# Reshaping a minibinder against ribonuclease VapC

An arginine stood at one end of the binding site on the bacterial ribonuclease VapC, offering its positive charge beside a helical patch of leucines and alanines. Our starting point was a 91-residue minibinder modelled against that surface.

Target sequence: MVIDTSAIVAILRSEPEAATLERTVIANPIRLVPATCVLETRMALVSRRGEHALAEIDLWLARIEADIVPVDADLVDLATQAWLTYGKGRHPAALNFADCFSYALAKRADEPLLFIGEDFSRTDIEAA

Starting binder: HSHKKKKKKKKKHKHKHGGGGDGEPSDERDELEDIEDDIVEELMELRGELYRRQQEEPTEESERERQRIMDEMEPLIELIRLLERLIEALQ

That arginine, target R63, formed salt bridges with binder D71 and E74. In the middle, binder L43, M70, M73 and I77 covered the patch around target A55 and L59, while binder R47 and R81 paired with target D58 and E56, respectively. At the far end, binder V40, M44, I80 and E84 surrounded target H52.

All structures, and all verdicts on whether binding rose, fell or held, came from computation rather than experiment. Each variant was built on and compared with the reference, the best design up to that point. Changes always refer to the binder.

## L43Y+L50V+Q54K

L43Y+L50V+Q54K was a far poorer predicted binder. On the binder's first helix, L43 had rested against target A55, while L50 and Q54 only skirted the site. No reliable pose emerged. Tyrosine may have been too bulky, but the three changes could not be separated.

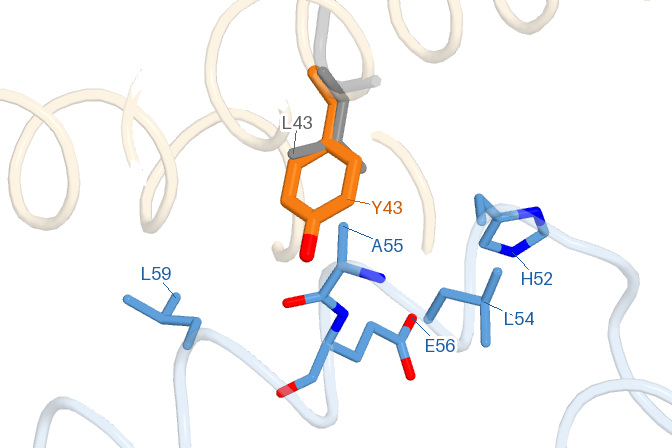
L43Y on the earlier pose near target H52, A55 and L59, with the old side chain gray, the new one orange and target residues blue. Dashes in these pictures mark polar contacts in a single prediction; the discussion ignores those that don't recur across predictions.

## Q67I+M73E+E74D

Q67I+M73E+E74D, on the second helix, scored far below the reference and could not be placed with confidence. Binder Q67 had only grazed target R63, but M73 had covered target A55 and L59. Glutamate there would put charge against a nonpolar patch, and the shorter D74 might struggle to reach target R63.

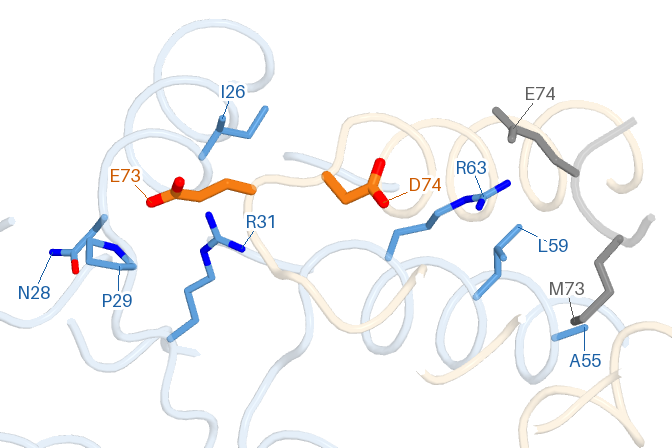
M73E and E74D on the earlier pose, with target residues including A55, L59 and R63.

## R47F

R47F alone was expected to hurt badly. The arginine had lain along target L54, A55 and D58, forming a salt bridge with D58 despite the like charge of target R42 nearby. Phenylalanine offered the aspartate no polar partner, which may explain why the pose became uncertain.

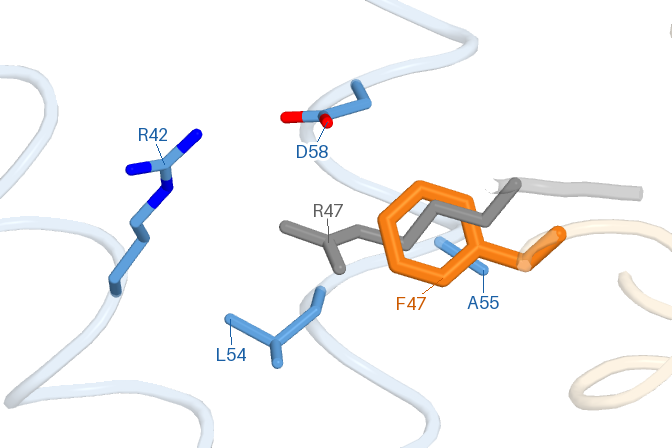
R47F beside target R42, L54, A55 and D58.

## M70E

Predicted affinity was much lower with M70E. The methionine had packed against target L59 and A62, and the variant found no dependable pose. Even with target R63 close by, this spot apparently needed a nonpolar side chain more than another acid.

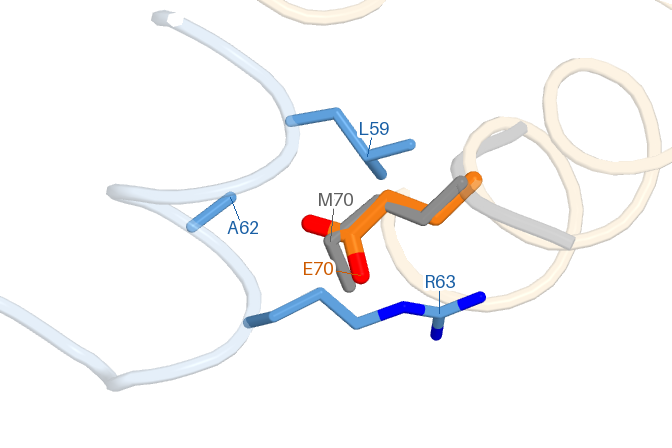
M70E on the earlier pose near target L59, A62 and R63.

## R47K+M70Y+D71E

R47K+M70Y+D71E was predicted to be strongly deleterious, with no trustworthy pose. Both charges were preserved, but their reach toward target D58 and R63 changed, and a rigid ring replaced the flexible methionine over target L59. Any of these could have spoiled the fit.

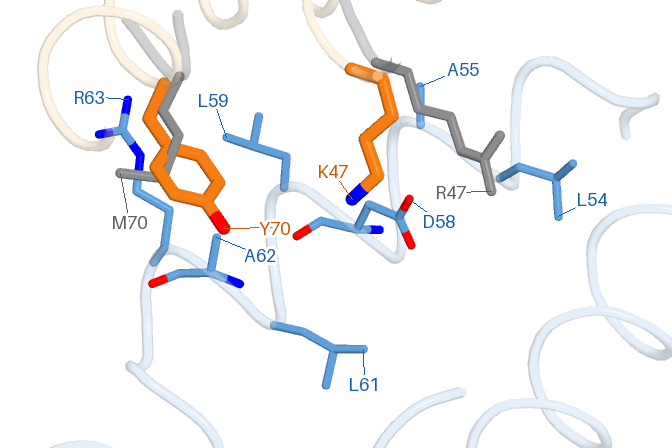
R47K and M70Y on the earlier pose near target D58, L59 and A62.

## Q67E

Q67E gave a better predicted binder. Where the glutamine had only brushed target R63, glutamate formed a salt bridge with it. A side chain of nearly the same shape thus added a complementary charge at the rim, probably without disturbing the packing. This variant became the reference.

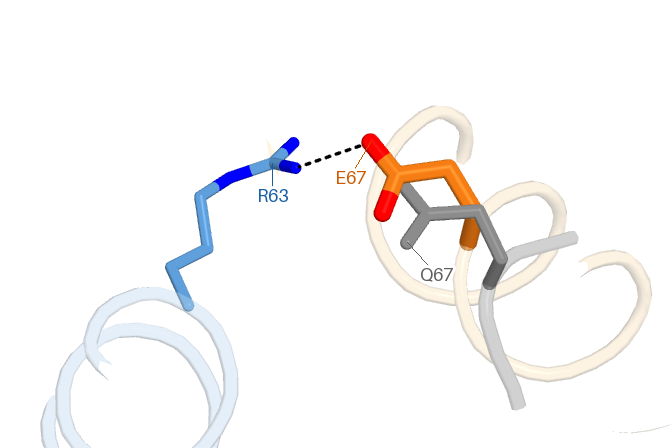
Q67E beside target R63.

## R47E+L50I+I77G

R47E+L50I+I77G scored far below the new reference and lacked a convincing pose. Binder position 47 now carried the same charge as its former partner, target D58. Glycine removed the side chain that had covered target E56 and L59, and could also weaken the helix. Either seemed a likelier cause than the mild change at peripheral L50.

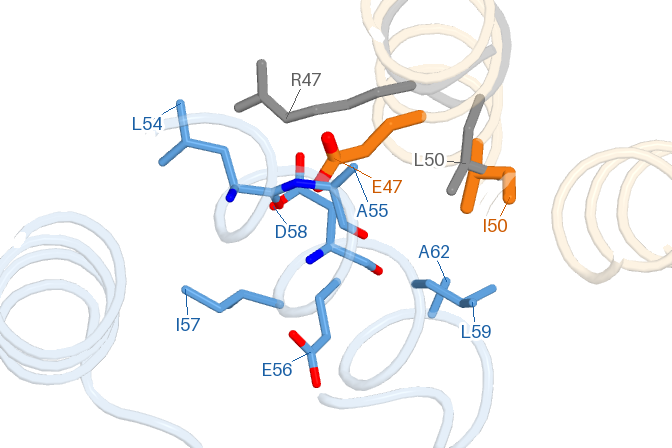
R47E and L50I on the earlier pose near target L54, D58 and A62.

## D71N

D71N was predicted to be neutral. The salt bridge to target R63 became a hydrogen bond, and the backbone of binder M70 lost its own hydrogen bond to that arginine. With binder E67 and E74 nearby, this charge was perhaps dispensable. The reference kept D71.

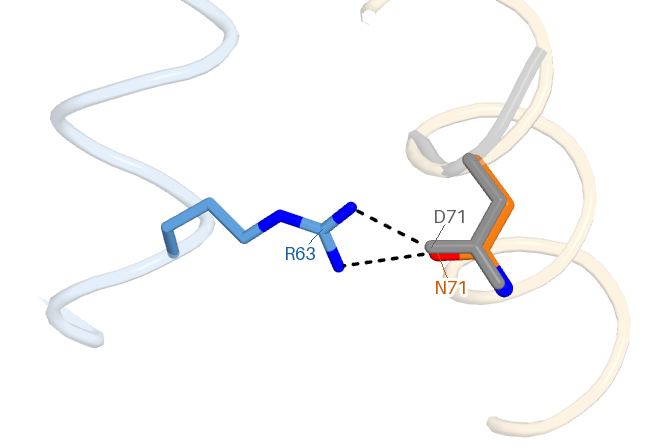
D71N beside target R63.

## L50F+I77V+R81W

L50F+I77V+R81W was expected to hurt considerably. Binder F50 gained packing against target A62, but the smaller V77 kept only target E56 and let go of L59. Binder W81 leaned on target R49, giving up the salt bridge to E56. Around target L59, binder M73 withdrew as E74 moved in.

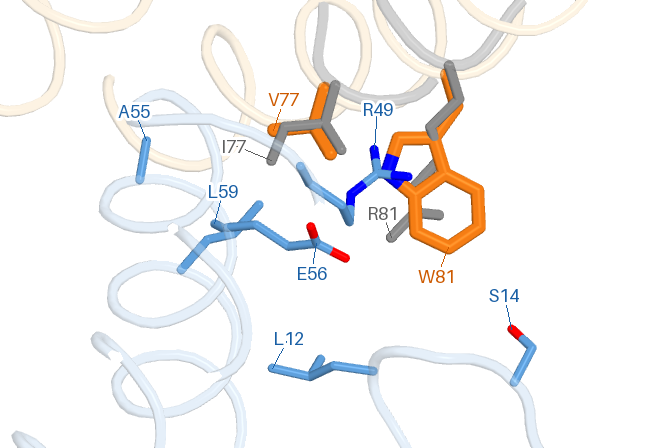
R81W and I77V near target R49, E56 and L59.

## L50F

On its own, L50F lowered predicted affinity. The leucine had grazed target D58 and A62, and the ring merely grazed A62. Binder M70 lost its hold on target R63, and E74 again replaced M73 against target L59. In this setting, the extra bulk seemed to unsettle neighbors without earning a firm contact.

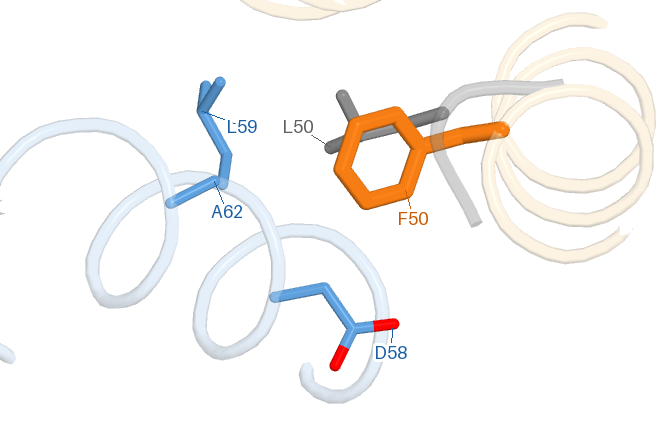
L50F near target D58, L59 and A62.

## E67L+I77M+R81Q

E67L+I77M+R81Q made a much poorer predicted binder. Neither L67 nor Q81 held a lasting contact, so their salt bridges to target R63 and E56 vanished, and M77 reached E56 but not L59. The pose shifted, and binder D71 also parted from target R63.

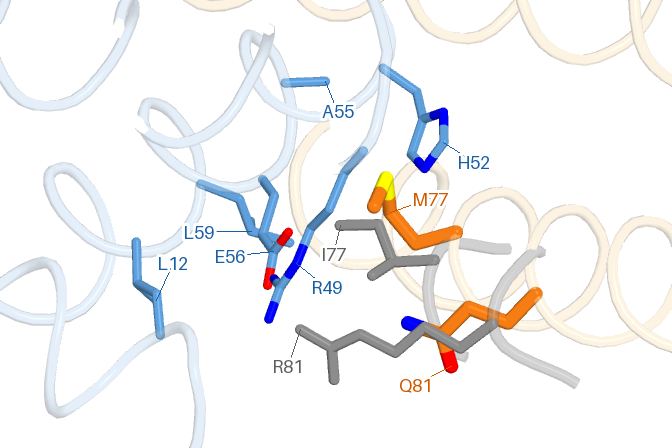
I77M and R81Q near target R49, E56 and L59.

## Q54H+M73F+E74V

Q54H+M73F+E74V was predicted to be highly deleterious, and its placement was unresolved. Binder Q54 had scarcely reached target A62. More plausibly, phenylalanine crowded the space M73 had filled over target A55 and L59, or valine cost too much by removing a salt bridge to target R63.

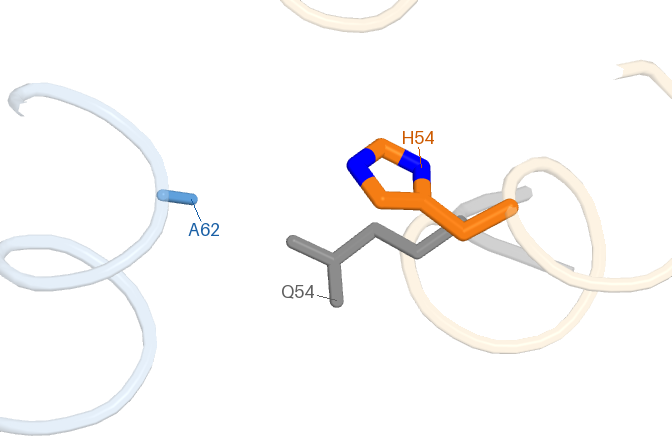
Q54H on the earlier pose near target A62.

## L50Q+D71G+E84T

L50Q+D71G+E84T scored well below the reference, a large drop with no credible pose. Binder L50 and E84 had made only glancing contacts there, the latter with target R49 and H52. Since D71N had been tolerated, the lost charge at 71 seemed an insufficient explanation; glycine and threonine may have weakened the second helix.

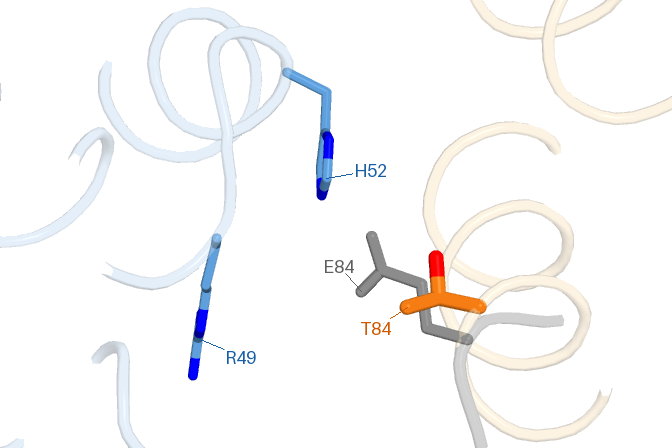
E84T on the earlier pose near target R49 and H52.

## L43F+E67Y+R81Q

Predicted affinity fell sharply with L43F+E67Y+R81Q. The changes put a ring against target A55 and removed the charges that had paired with target R63 and E56. No pose was secure enough to show which mattered most.

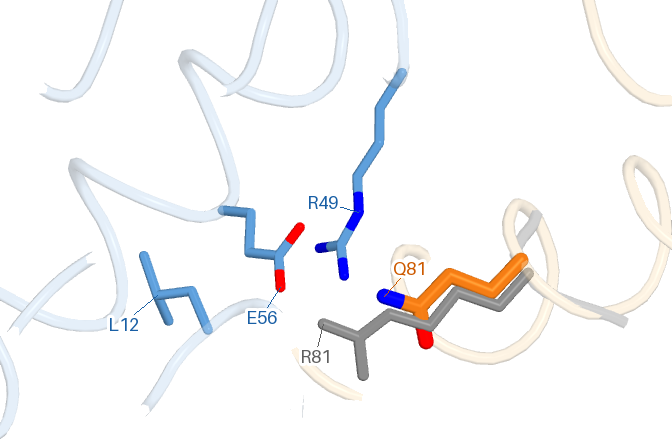
R81Q on the earlier pose near target L12, R49 and E56.

## L50I+E74D+E84D

Conservative as it looked, L50I+E74D+E84D was expected to hurt severely, leaving the pose in doubt. The acids facing target R63 and R49 each became shorter, and binder position 50 gained a branch near the backbone. Reach may have mattered as much as charge, and aspartate also suits helices less well than glutamate.

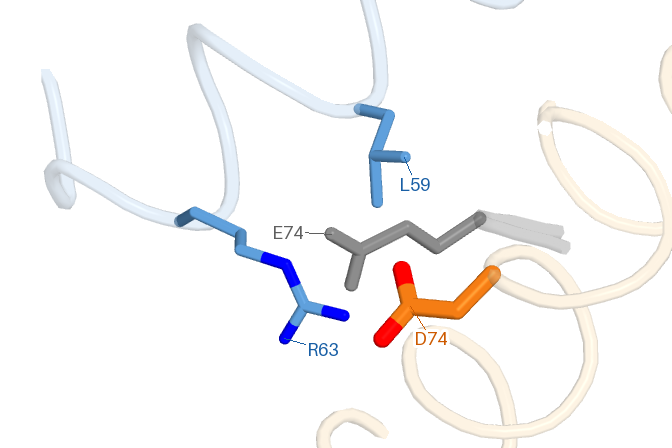
E74D on the earlier pose near target L59 and R63.

## R81W

R81W by itself was a far poorer predicted binder. Tryptophan gave up the salt bridge to target E56 for a faint touch on target R49. The arginine's pairing apparently outweighed any repulsion from R49, and this change could account for much of the earlier drop with L50F+I77V+R81W.

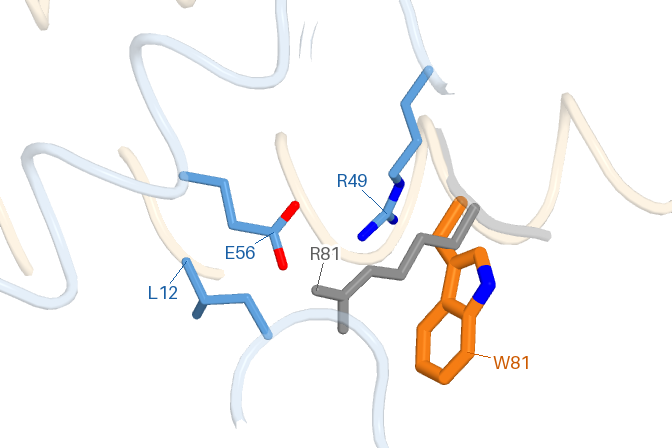
R81W near target L12, R49 and E56.

## E36K+R47Y+L50F

E36K+R47Y+L50F was predicted to be beneficial and became the reference. Binder Y47 kept the packing on target L54, A55 and D58, hydrogen-bonded to D58, and put no positive charge near target R42. Its hydroxyl may have supplied what R47F lacked. Binder F50 now packed on target D58, while K36 lost the old slight contact with target H52.

Elsewhere, binder E84 gained a salt bridge to target R49 and E74 packed on target L59, while binder M44 left target L54 and M70 lost its backbone bond to target R63. No single change could claim the gain, although the contrast with L50F alone suggested that F50 depended on its neighbors.

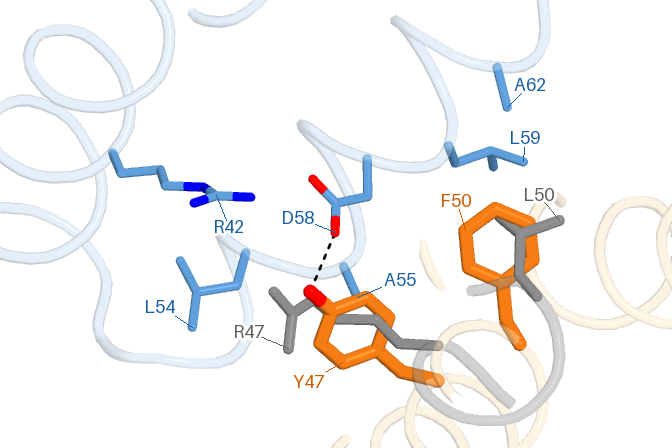
R47Y and L50F near target R42, L54, A55 and D58.

## K8R

K8R left predicted affinity about the same. This binder loop position made no persistent target contact with either side chain, so the reference kept its lysine.

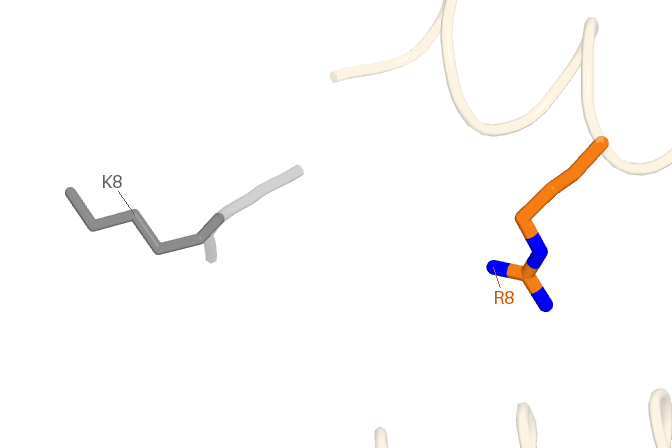
K8R, with the old binder laid onto the new pose and no target residue close enough to draw.

## V40F+R66D+I77H

V40F+R66D+I77H scored far below the reference and yielded no firm pose. Binder V40 had fitted against target H52, where a ring might crowd, and I77 had covered target E56 and L59, a poor setting for polar histidine. The charge reversal at binder 66 lay at the fringe, by target A62.

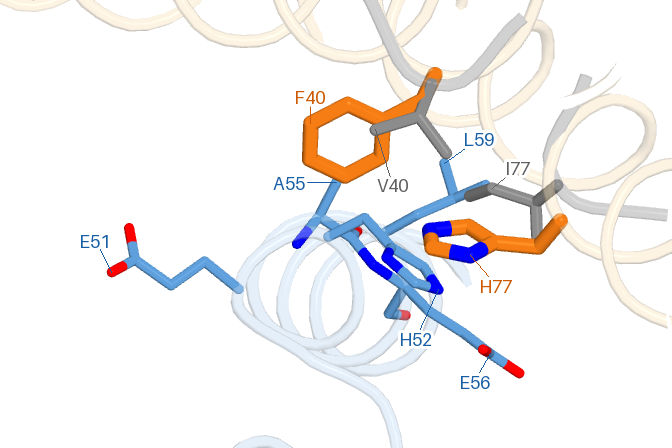
I77H and V40F on the earlier pose near target H52, E56 and L59.

## The final design

The best design carried Q67E together with E36K+R47Y+L50F. It was a far better predicted binder than the start, with a confidently modelled interface.

Final binder: HSHKKKKKKKKKHKHKHGGGGDGEPSDERDELEDIKDDIVEELMELYGEFYRRQQEEPTEESERERERIMDEMEPLIELIRLLERLIEALQ

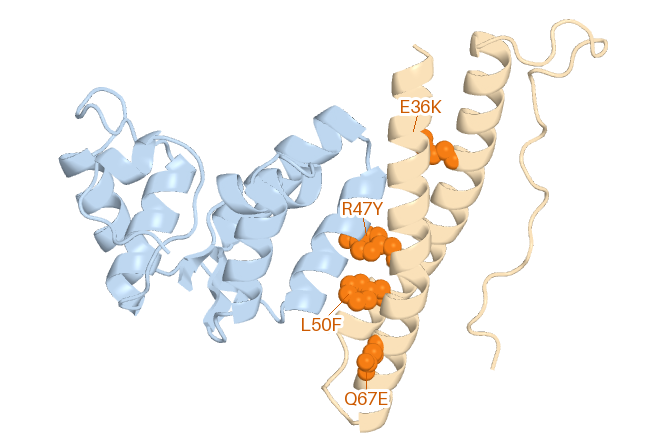
The final complex, with the target pale blue, the binder pale orange and side chains that differ from the start as orange spheres.

## What the target wanted

The predictions favored a nonpolar center: binder L43, M70, M73 and I77 over target A55, L59 and A62, with V40 and M44 against target H52. Charge at binder 70 was disfavored. So were rings, charges or smaller residues at 40, 43, 73 and 77, though these were tested only in combinations.

At binder 47, they favored a side chain that both packed and donated a hydrogen bond to target D58, as arginine and tyrosine did. F50 was favored only alongside Y47 and K36.

Around the rim, they favored complementary charges. Binder R81 paired with target E56, and in the final model also hydrogen-bonded to target S14 and the L12 backbone. Binder E84 met target R49 and H52. Target R63 suited acids at binder 67, 71 and 74, although 71 tolerated asparagine and the E67 bridge was not evident in the final model. The predictions argued against losing R81 and, less directly, against shortening the glutamates or putting glycine in the second helix.